A phenylalanine in a loop near the end of the chain marks this site, beside a sheet surface and a loop rich in acidic residues. The target is a beta-lactamase-inhibitor-like PepSY-like domain-containing protein from Elizabethkingia, possibly one domain of it, and the binder is an 83-residue minibinder.

Target sequence: MKKMFYLASLLIGGAAFAQITTNEINGIKVNMPLTELNAKFKQDIKPKVVENFTDEPENFTPVTINGTKYNLIFVKDFYSPEKILVYSVATTDPKSKGKNPIGIGSTLAELKKAYAKESTDTTGNTFTVYQKDKGERILIFKLKNNKVTRIFASVFAAG

Starting binder: MEVEIKIKRKKLSTKYTAEIKKGDKSVRVSMILNKEFGIVMIGIYDSNGKLLAMKILDYSADLIKKDPEKFFKLILKEAEKLL

Structure prediction before any mutation:
């Protein structure tokens, strides 16, 4: 009964099976274990791992997954330091849009419509989606000439 | 109130931090200028490290680009109101 109820909840939600959210970009999930990432995508990523939860661009590891380019930050799990977790996922690769309704090349108007029920903010050429229920995850779109050029999903950490 | 601002500069980012105290209460304020993504990340934390407030801004705003330390001091004044 719990499985059937869970599936029915997903169908009632009906909206997006979109894989660009505050939690992930295309199955690369924020807080995903590195071992799970490597197994899921048949990768052997051996990244730089940082101790500090800070979204510093100097810490990115470039990867290619299913022909799409990403930049990832990896950290040690606070509770289980032997575990390495995905902290941040970024991309400028247009192929990252895939079948998603929103991605590289989307306009600000399309972003506002797609995330209309979310907590969002627009400042200059930056559109931000904040995780619901006081969560600490963020999804950021950078625009140039009213087109998304960069996407960034991360745990928020400013230091 | 006396506030020491710590600044750490890297090639692609600059981080400002300060702690503000009022009686027994304190908050830590952090601002990261992420030049690679053209954003500013601002966090306000309590003494236990719990995130109290967060904001993402576009780095291209004139005050932030021209005088980021002055902008950070304005953020410190706003953060003081949480005490």
């Amino acid at each position: 009964m719990k499985k059937m109820f869970y599936l029915a909840s997903l169908l009632i939600g009906g909206a997006a099976f979109a894989q660009i959210t505050t939690n992930e970009i295309n199955g690369i999930k924020v807080n995903m274990p590195l071992t799970e990432l490597n197994a899921k995508f048949k990768q052997d990523i051996k990244p730089k791992v940082v101790e500090n939860f800070t979204d510093e661009p100097e810490n990115f590891t470039p990867v290619t997954i299913n022909g799409t380019k990403y930049n990832l930050i990896f950290v040690k799990d606070f509770y289980s330091p032997e575990k390495i977790l995905v902290y941040s996922v970024a991309t400028t690769d247009p192929k990252s849009k895939g079948k998603n309704p929103i991605g590289i090349g989307s306009t600000l108007a399309e972003l506002k419509k797609a995330y209309a029920k979310e907590s969002t903010d627009t400042t200059g050429n930056t559109f931000t989606v904040y995780q619901k229920d006081k969560g600490e995850r963020i999804l950021i779109f950078k625009l140039k000439n009213n087109k998304v050029t960069r996407i960034f999903a991360s745990v928020f950490a400013a230091g | 109130m006396e506030v020491e601002i710590k600044i750490k500069r890297k090639k692609l980012s600059t981080k400002y931090t300060a702690e503000i105290k009022k009686g027994d209460k304190s908050v830590r304020v952090s601002m990261i200028l992420n030049k690679e993504f053209g954003i500013v990340m601002i966090g306000i934390y309590d003494s236990n490290g719990k995130l109290l407030a967060m904001k993402i801004l576009d780095y291209s705003a004139d005050l932030i680009k021209k005088d980021p330390e002055k902008f950070f001091k304005l953020i410190l004044k706003e953060a003081e109101k949480l005490l």

All structures and outcomes here are model predictions, not experimental measurements. Each variant is compared with the parent sequence, the best design up to that point, and substitutions are always in the binder.

## Variant 1: L51P

Problem. Binder L51, in a loop, rests against target E136 and F156. What does L51P do?

Solution. Computed binding goes down. Proline keeps E136 but loses F156, and binder S30, M54 and D58 also give up contacts. Its rigid ring may reshape the loop and shift its neighbors.

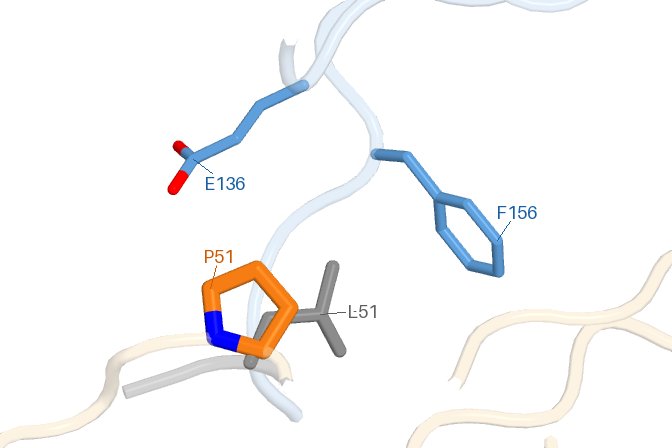
L51P beside target E136 and F156, with the old side chain gray, the new one orange and target residues blue. Throughout, dashed lines are the polar contacts of just the one model drawn; the discussion ignores those that don't recur across predictions.

## Variant 2: L12I+I39V+I56Q

Problem. Binder L12 meets target P57 and E58, and binder I39 touches target I140. Binder I56 covers target T128, Y130, I138, I140 and F156. How does L12I+I39V+I56Q compare?

Solution. It ranks far lower, with no reliable binding mode. A polar glutamine on that largely nonpolar patch is a plausible cause, though the substitutions cannot be separated.

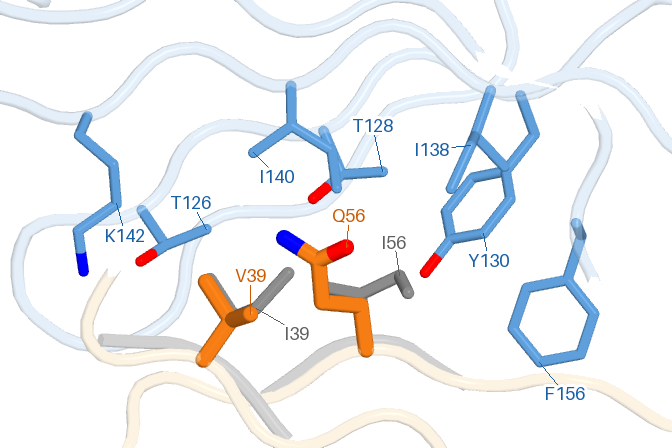
I56Q and I39V, overlaid on the parent's pose, near target Y130, I138 and I140.

## Variant 3: I39F

Problem. Binder I39, in strand 4, leans on target I140. What follows from I39F?

Solution. The calculation disfavors it. Phenylalanine retains I140 and reaches target F152, so the contacts do not explain the decline. The ring may fit less comfortably than a compact, branched side chain.

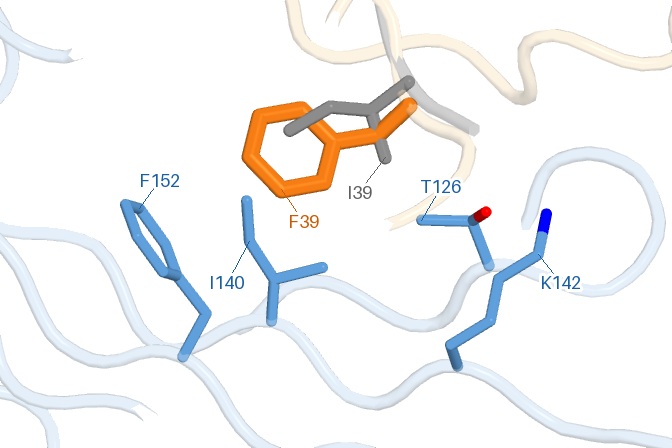
I39F with target I140, K142 and F152.

## Variant 4: I42V+G43T+K55R

Problem. Binder I42 and G43 only graze target F156 and A158, while binder K55 forms a salt bridge with target D121. How does I42V+G43T+K55R fare?

Solution. Computed binding drops sharply, and the model cannot place the binder with confidence. Arginine preserves the charge, so suspicion falls on threonine crowding the space left by glycine, but this remains untested.

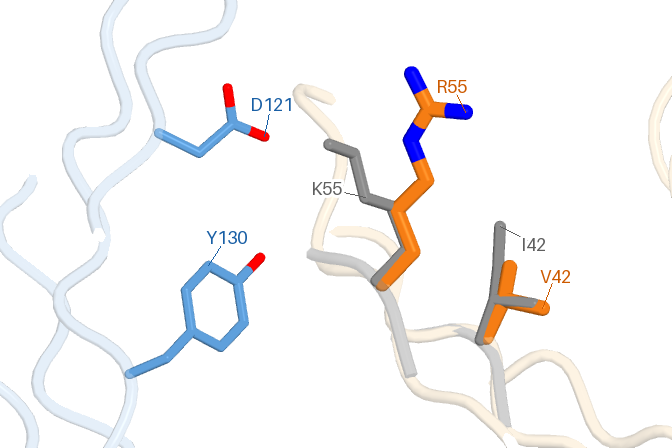
K55R and I42V on the parent's pose, with target D121 and Y130.

## Variant 5: E36F+L51F+L57S

Problem. Binder E36 touches target P57 and pairs with target R150. Binder L51 contacts target E136 and F156, and binder L57 brushes target T123. What is expected of E36F+L51F+L57S?

Solution. The substitutions are expected to reduce affinity greatly, and no dependable pose emerges. Phenylalanine cannot form the R150 salt bridge, and serine may weaken the binder's own packing; either could contribute.

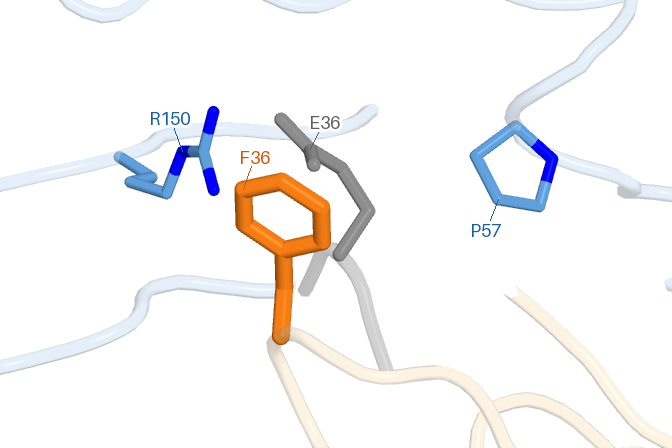
E36F superimposed on the parent's pose beside target P57 and R150.

## Variant 6: S30K+M41L+Y45F

Problem. Binder S30 and Y45 hydrogen-bond to the backbone of target A158, and binder M41 lies against target D55 and F156. Where does S30K+M41L+Y45F rank?

Solution. It ranks higher and becomes the parent sequence. K30 forms a salt bridge with target D55, touches F156 and hydrogen-bonds to the backbone of A157 and G159. L41 keeps target F156, while F45 rests on target A157 and A158. A positive charge near the acidic loop and a nonpolar ring against alanines both make chemical sense, but the credit is shared.

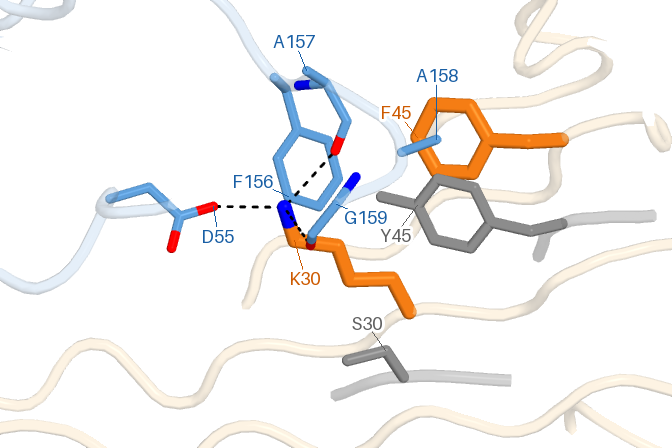
S30K and Y45F with target D55, F156, A157 and A158.

## Variant 7: I56V

Problem. Binder I56, in strand 5, now touches target T128, Y130 and I140, with a backbone hydrogen bond to Y130. What does I56V change?

Solution. The modelled interface improves, and V56 is carried forward. Valine keeps the same partners, so contacts alone give no explanation. Perhaps one carbon fewer eases a tight fit while preserving the beta branching that suits a strand.

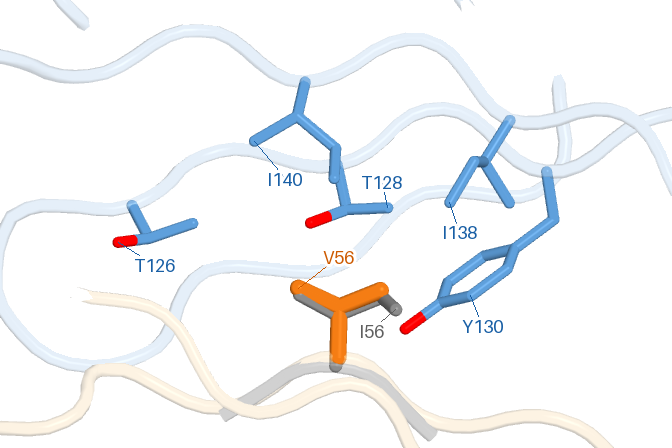
I56V against target T128, Y130 and I140.

## Variant 8: L12N

Problem. Binder L12, in a loop, touches target E58 and bonds to it through the backbone. How does L12N compare?

Solution. Computed binding is essentially unchanged, and the parent sequence stays. Asparagine makes only glancing contact with target P57, suggesting that the leucine contributes little.

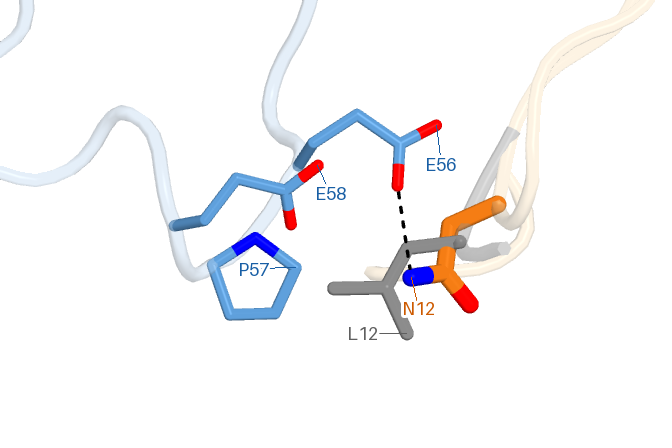
L12N near target E56, P57 and E58.

## Variant 9: T17S+L41I+M54Y

Problem. Binder T17 has no lasting target contact. Binder L41 and M54 share target I138 and F156, and M54 also reaches target Y130 and E136. What happens with T17S+L41I+M54Y?

Solution. The calculation strongly disfavors it and finds no convincing pose. A rigid tyrosine may not fit where flexible methionine does, although the altered branching at position 41 could also matter.

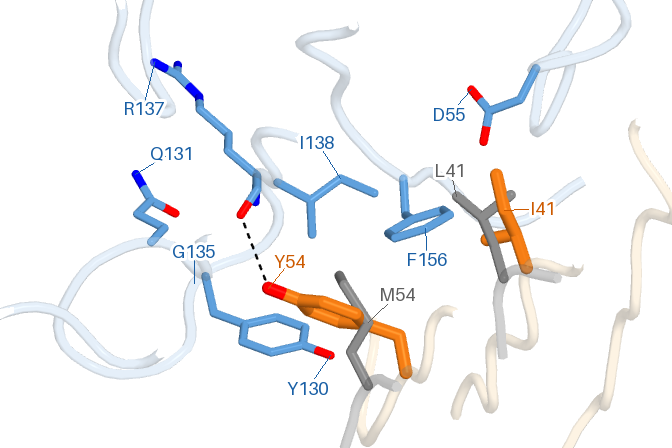
M54Y and L41I with target Y130, I138 and F156.

## Variant 10: L41Y+M54W

Problem. Binder L41 and M54 both pack against target I138 and F156. How does L41Y+M54W fare?

Solution. It ranks much lower, and its placement is uncertain. Two large rings probably overfill this shared space, though neither is tested alone.

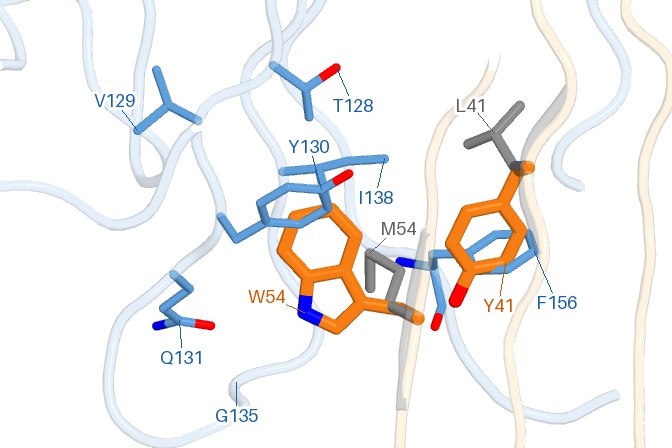
M54W and L41Y laid onto the parent's pose, near target Y130, I138 and F156.

## Variant 11: I39T+V56I

Problem. Binder I39 touches target I140, while binder V56 contacts target T128, Y130 and I140. What comes of I39T+V56I?

Solution. The modelled interface deteriorates badly. T39 leaves I140 to hydrogen-bond with target D55, and I56 retains only I140, losing the backbone bond to Y130. Isoleucine already ranks below valine here, and a polar residue at 39 probably adds to the cost.

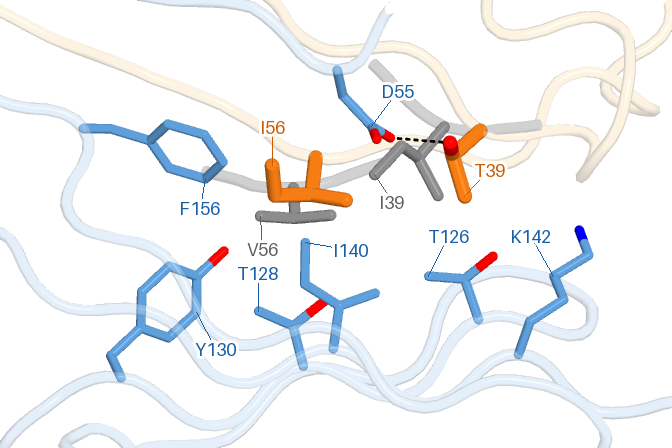
V56I and I39T with target D55, T128, Y130 and I140.

## Variant 12: F37T+F45K

Problem. Binder F37 sits among target A90, R150 and F152, and binder F45 covers target F156, A157 and A158. What is the effect of F37T+F45K?

Solution. Computed binding falls steeply. T37 keeps R150 and gains a backbone bond to target K142, but loses A90 and F152; K45 loses F156. The new bond apparently cannot repay the loss of aromatic packing at both positions.

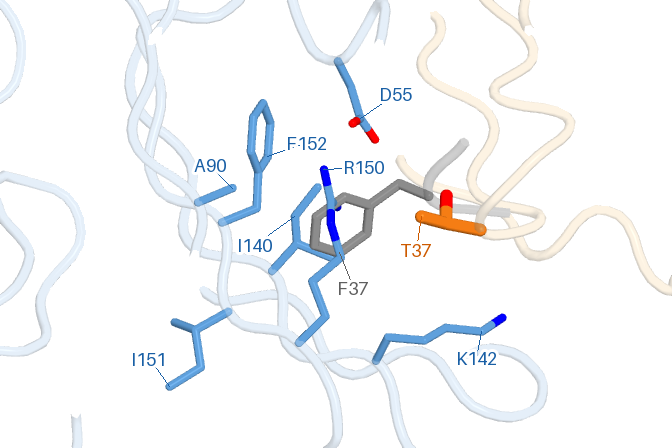
F37T with target A90, K142, R150 and F152.

## Variant 13: E36W+V56E+L57S

Problem. Binder E36 pairs with target R150, binder V56 lies on target T128, Y130 and I140, and binder L57 skims target T123. How does E36W+V56E+L57S rank?

Solution. Far lower, without a trustworthy pose. The variant removes a salt bridge and puts a charge on a largely nonpolar patch. Both are plausible penalties, and L57S may add another.

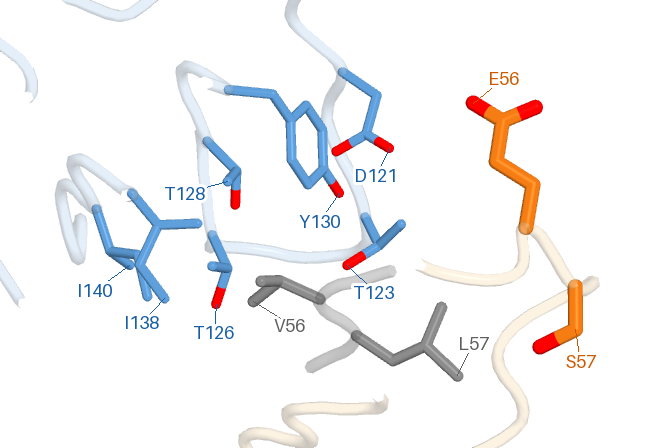
V56E and L57S overlaid on the parent's pose, with target T123, T128, Y130 and I140.

## Variant 14: K10G+S13P+L52Y

Problem. Binder K10 forms a salt bridge with target E56, and binder S13 hydrogen-bonds to target E58. The backbone of binder L52 bonds to target K134. What does K10G+S13P+L52Y do?

Solution. It is strongly disfavored by the calculation. G10 and P13 make no lasting contact, Y52 hardly reaches K134, and binder K8, K11 and L12 lose bonds to the acidic loop. Removing a positive charge and two hydrogen-bond donors at position 13 probably releases that loop.

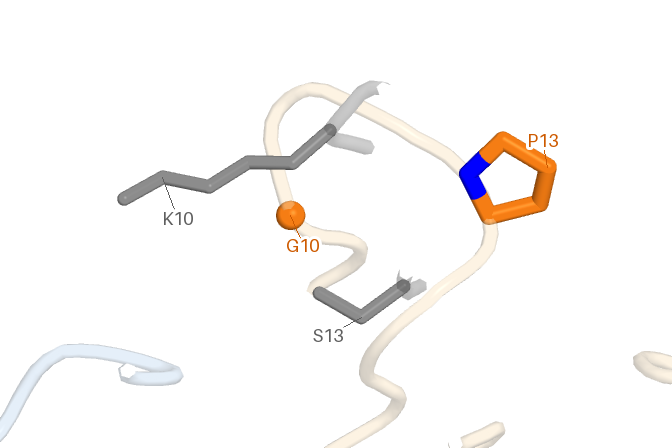
K10G and S13P, with the parent laid onto the new pose and no target residue close enough to draw.

## Variant 15: L12N+Y59L

Problem. Binder L12 touches target E58 and bonds to it through the backbone, while binder Y59 has no persistent target contact. How does L12N+Y59L compare?

Solution. Computed binding goes up, and both substitutions enter the parent sequence. N12 keeps the backbone bond, and L59 remains off the interface. Binder K8 and K10 trade salt bridges with target E56 for ones with target D55 and E51, respectively. Since L12N alone is neutral, Y59L or the combination seems responsible, perhaps through the binder's own packing.

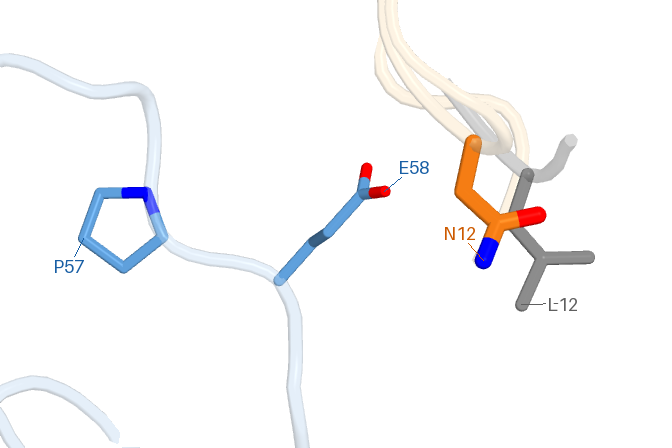
L12N beside target P57 and E58.

## Variant 16: L52K

Problem. Binder L52, in strand 5, makes a backbone hydrogen bond to target K134. What follows from L52K?

Solution. The substitution is expected to reduce affinity considerably. That bond disappears, as does a salt bridge between binder K15 and target E56. Repulsion from K134 is possible, but the tyrosine variant also loses the bond, so leucine may simply hold this strand in position better.

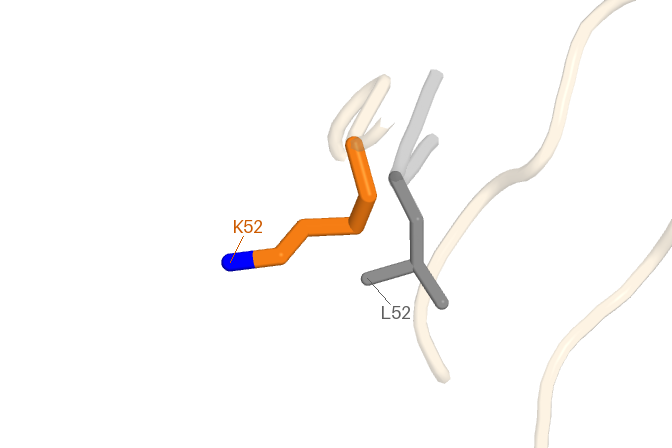
L52K, with no target residue near enough to be shown.

## Variant 17: V56L

Problem. Binder V56 rests on target T128 and Y130, with a backbone bond to Y130. How does V56L fare?

Solution. It ranks far lower, and the model settles on no reliable pose. Leucine is nonpolar too, but is longer and lacks beta branching. Together with valine's advantage over isoleucine, this suggests that shape is decisive here.

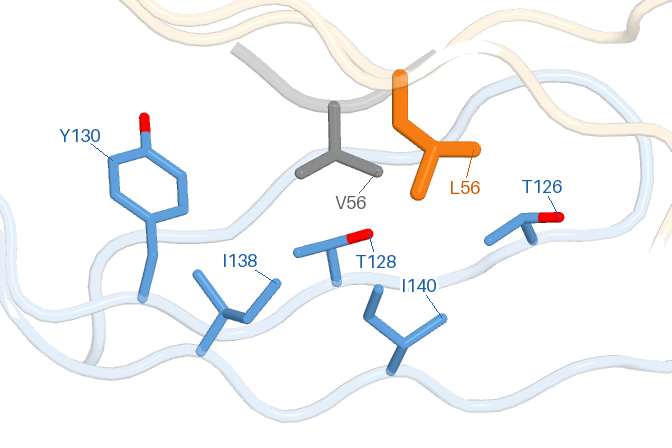
V56L with target T128, Y130 and I140.

## What the target asks of a binder

The best design is variant 15, which carries L12N+S30K+M41L+Y45F+I56V+Y59L. It ranks far above the start, and its interface is predicted with confidence.

Final binder: MEVEIKIKRKKNSTKYTAEIKKGDKSVRVKMILNKEFGIVLIGIFDSNGKLLAMKVLDLSADLIKKDPEKFFKLILKEAEKLL

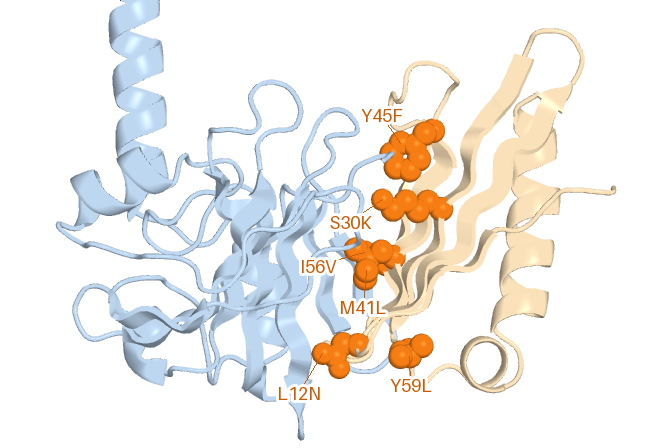
The final complex, with the target pale blue, the binder pale orange and side chains that differ from the start as orange spheres.

The predictions favor a closely fitted nonpolar center. Binder position 56 takes a small, beta-branched valine against target T128 and Y130, and position 39 prefers isoleucine to phenylalanine on target I140. Binder L41 and M54 cover target I138 and F156. Aromatic rings suit position 37, against target F60, A90, R150 and F152, and position 45, against target A157 and A158. Leucines at 51 and 52 adjoin target E136 and K134.

Around this center, the favored design matches charges. Binder K8, K10, K15 and K30 engage target E51, D55 and E56, while binder residues 11 to 13 hydrogen-bond to target E58. Binder E36, K55 and D58 pair with target R150, D121 and K142, respectively.

The calculations argue against leucine at 56, proline at 51 and lysine at 52. With less certainty, because the substitutions come in groups, they also discourage polar residues at 37, 39 and 56, bulky rings at 41 and 54, and removal of the salt bridges at the rim.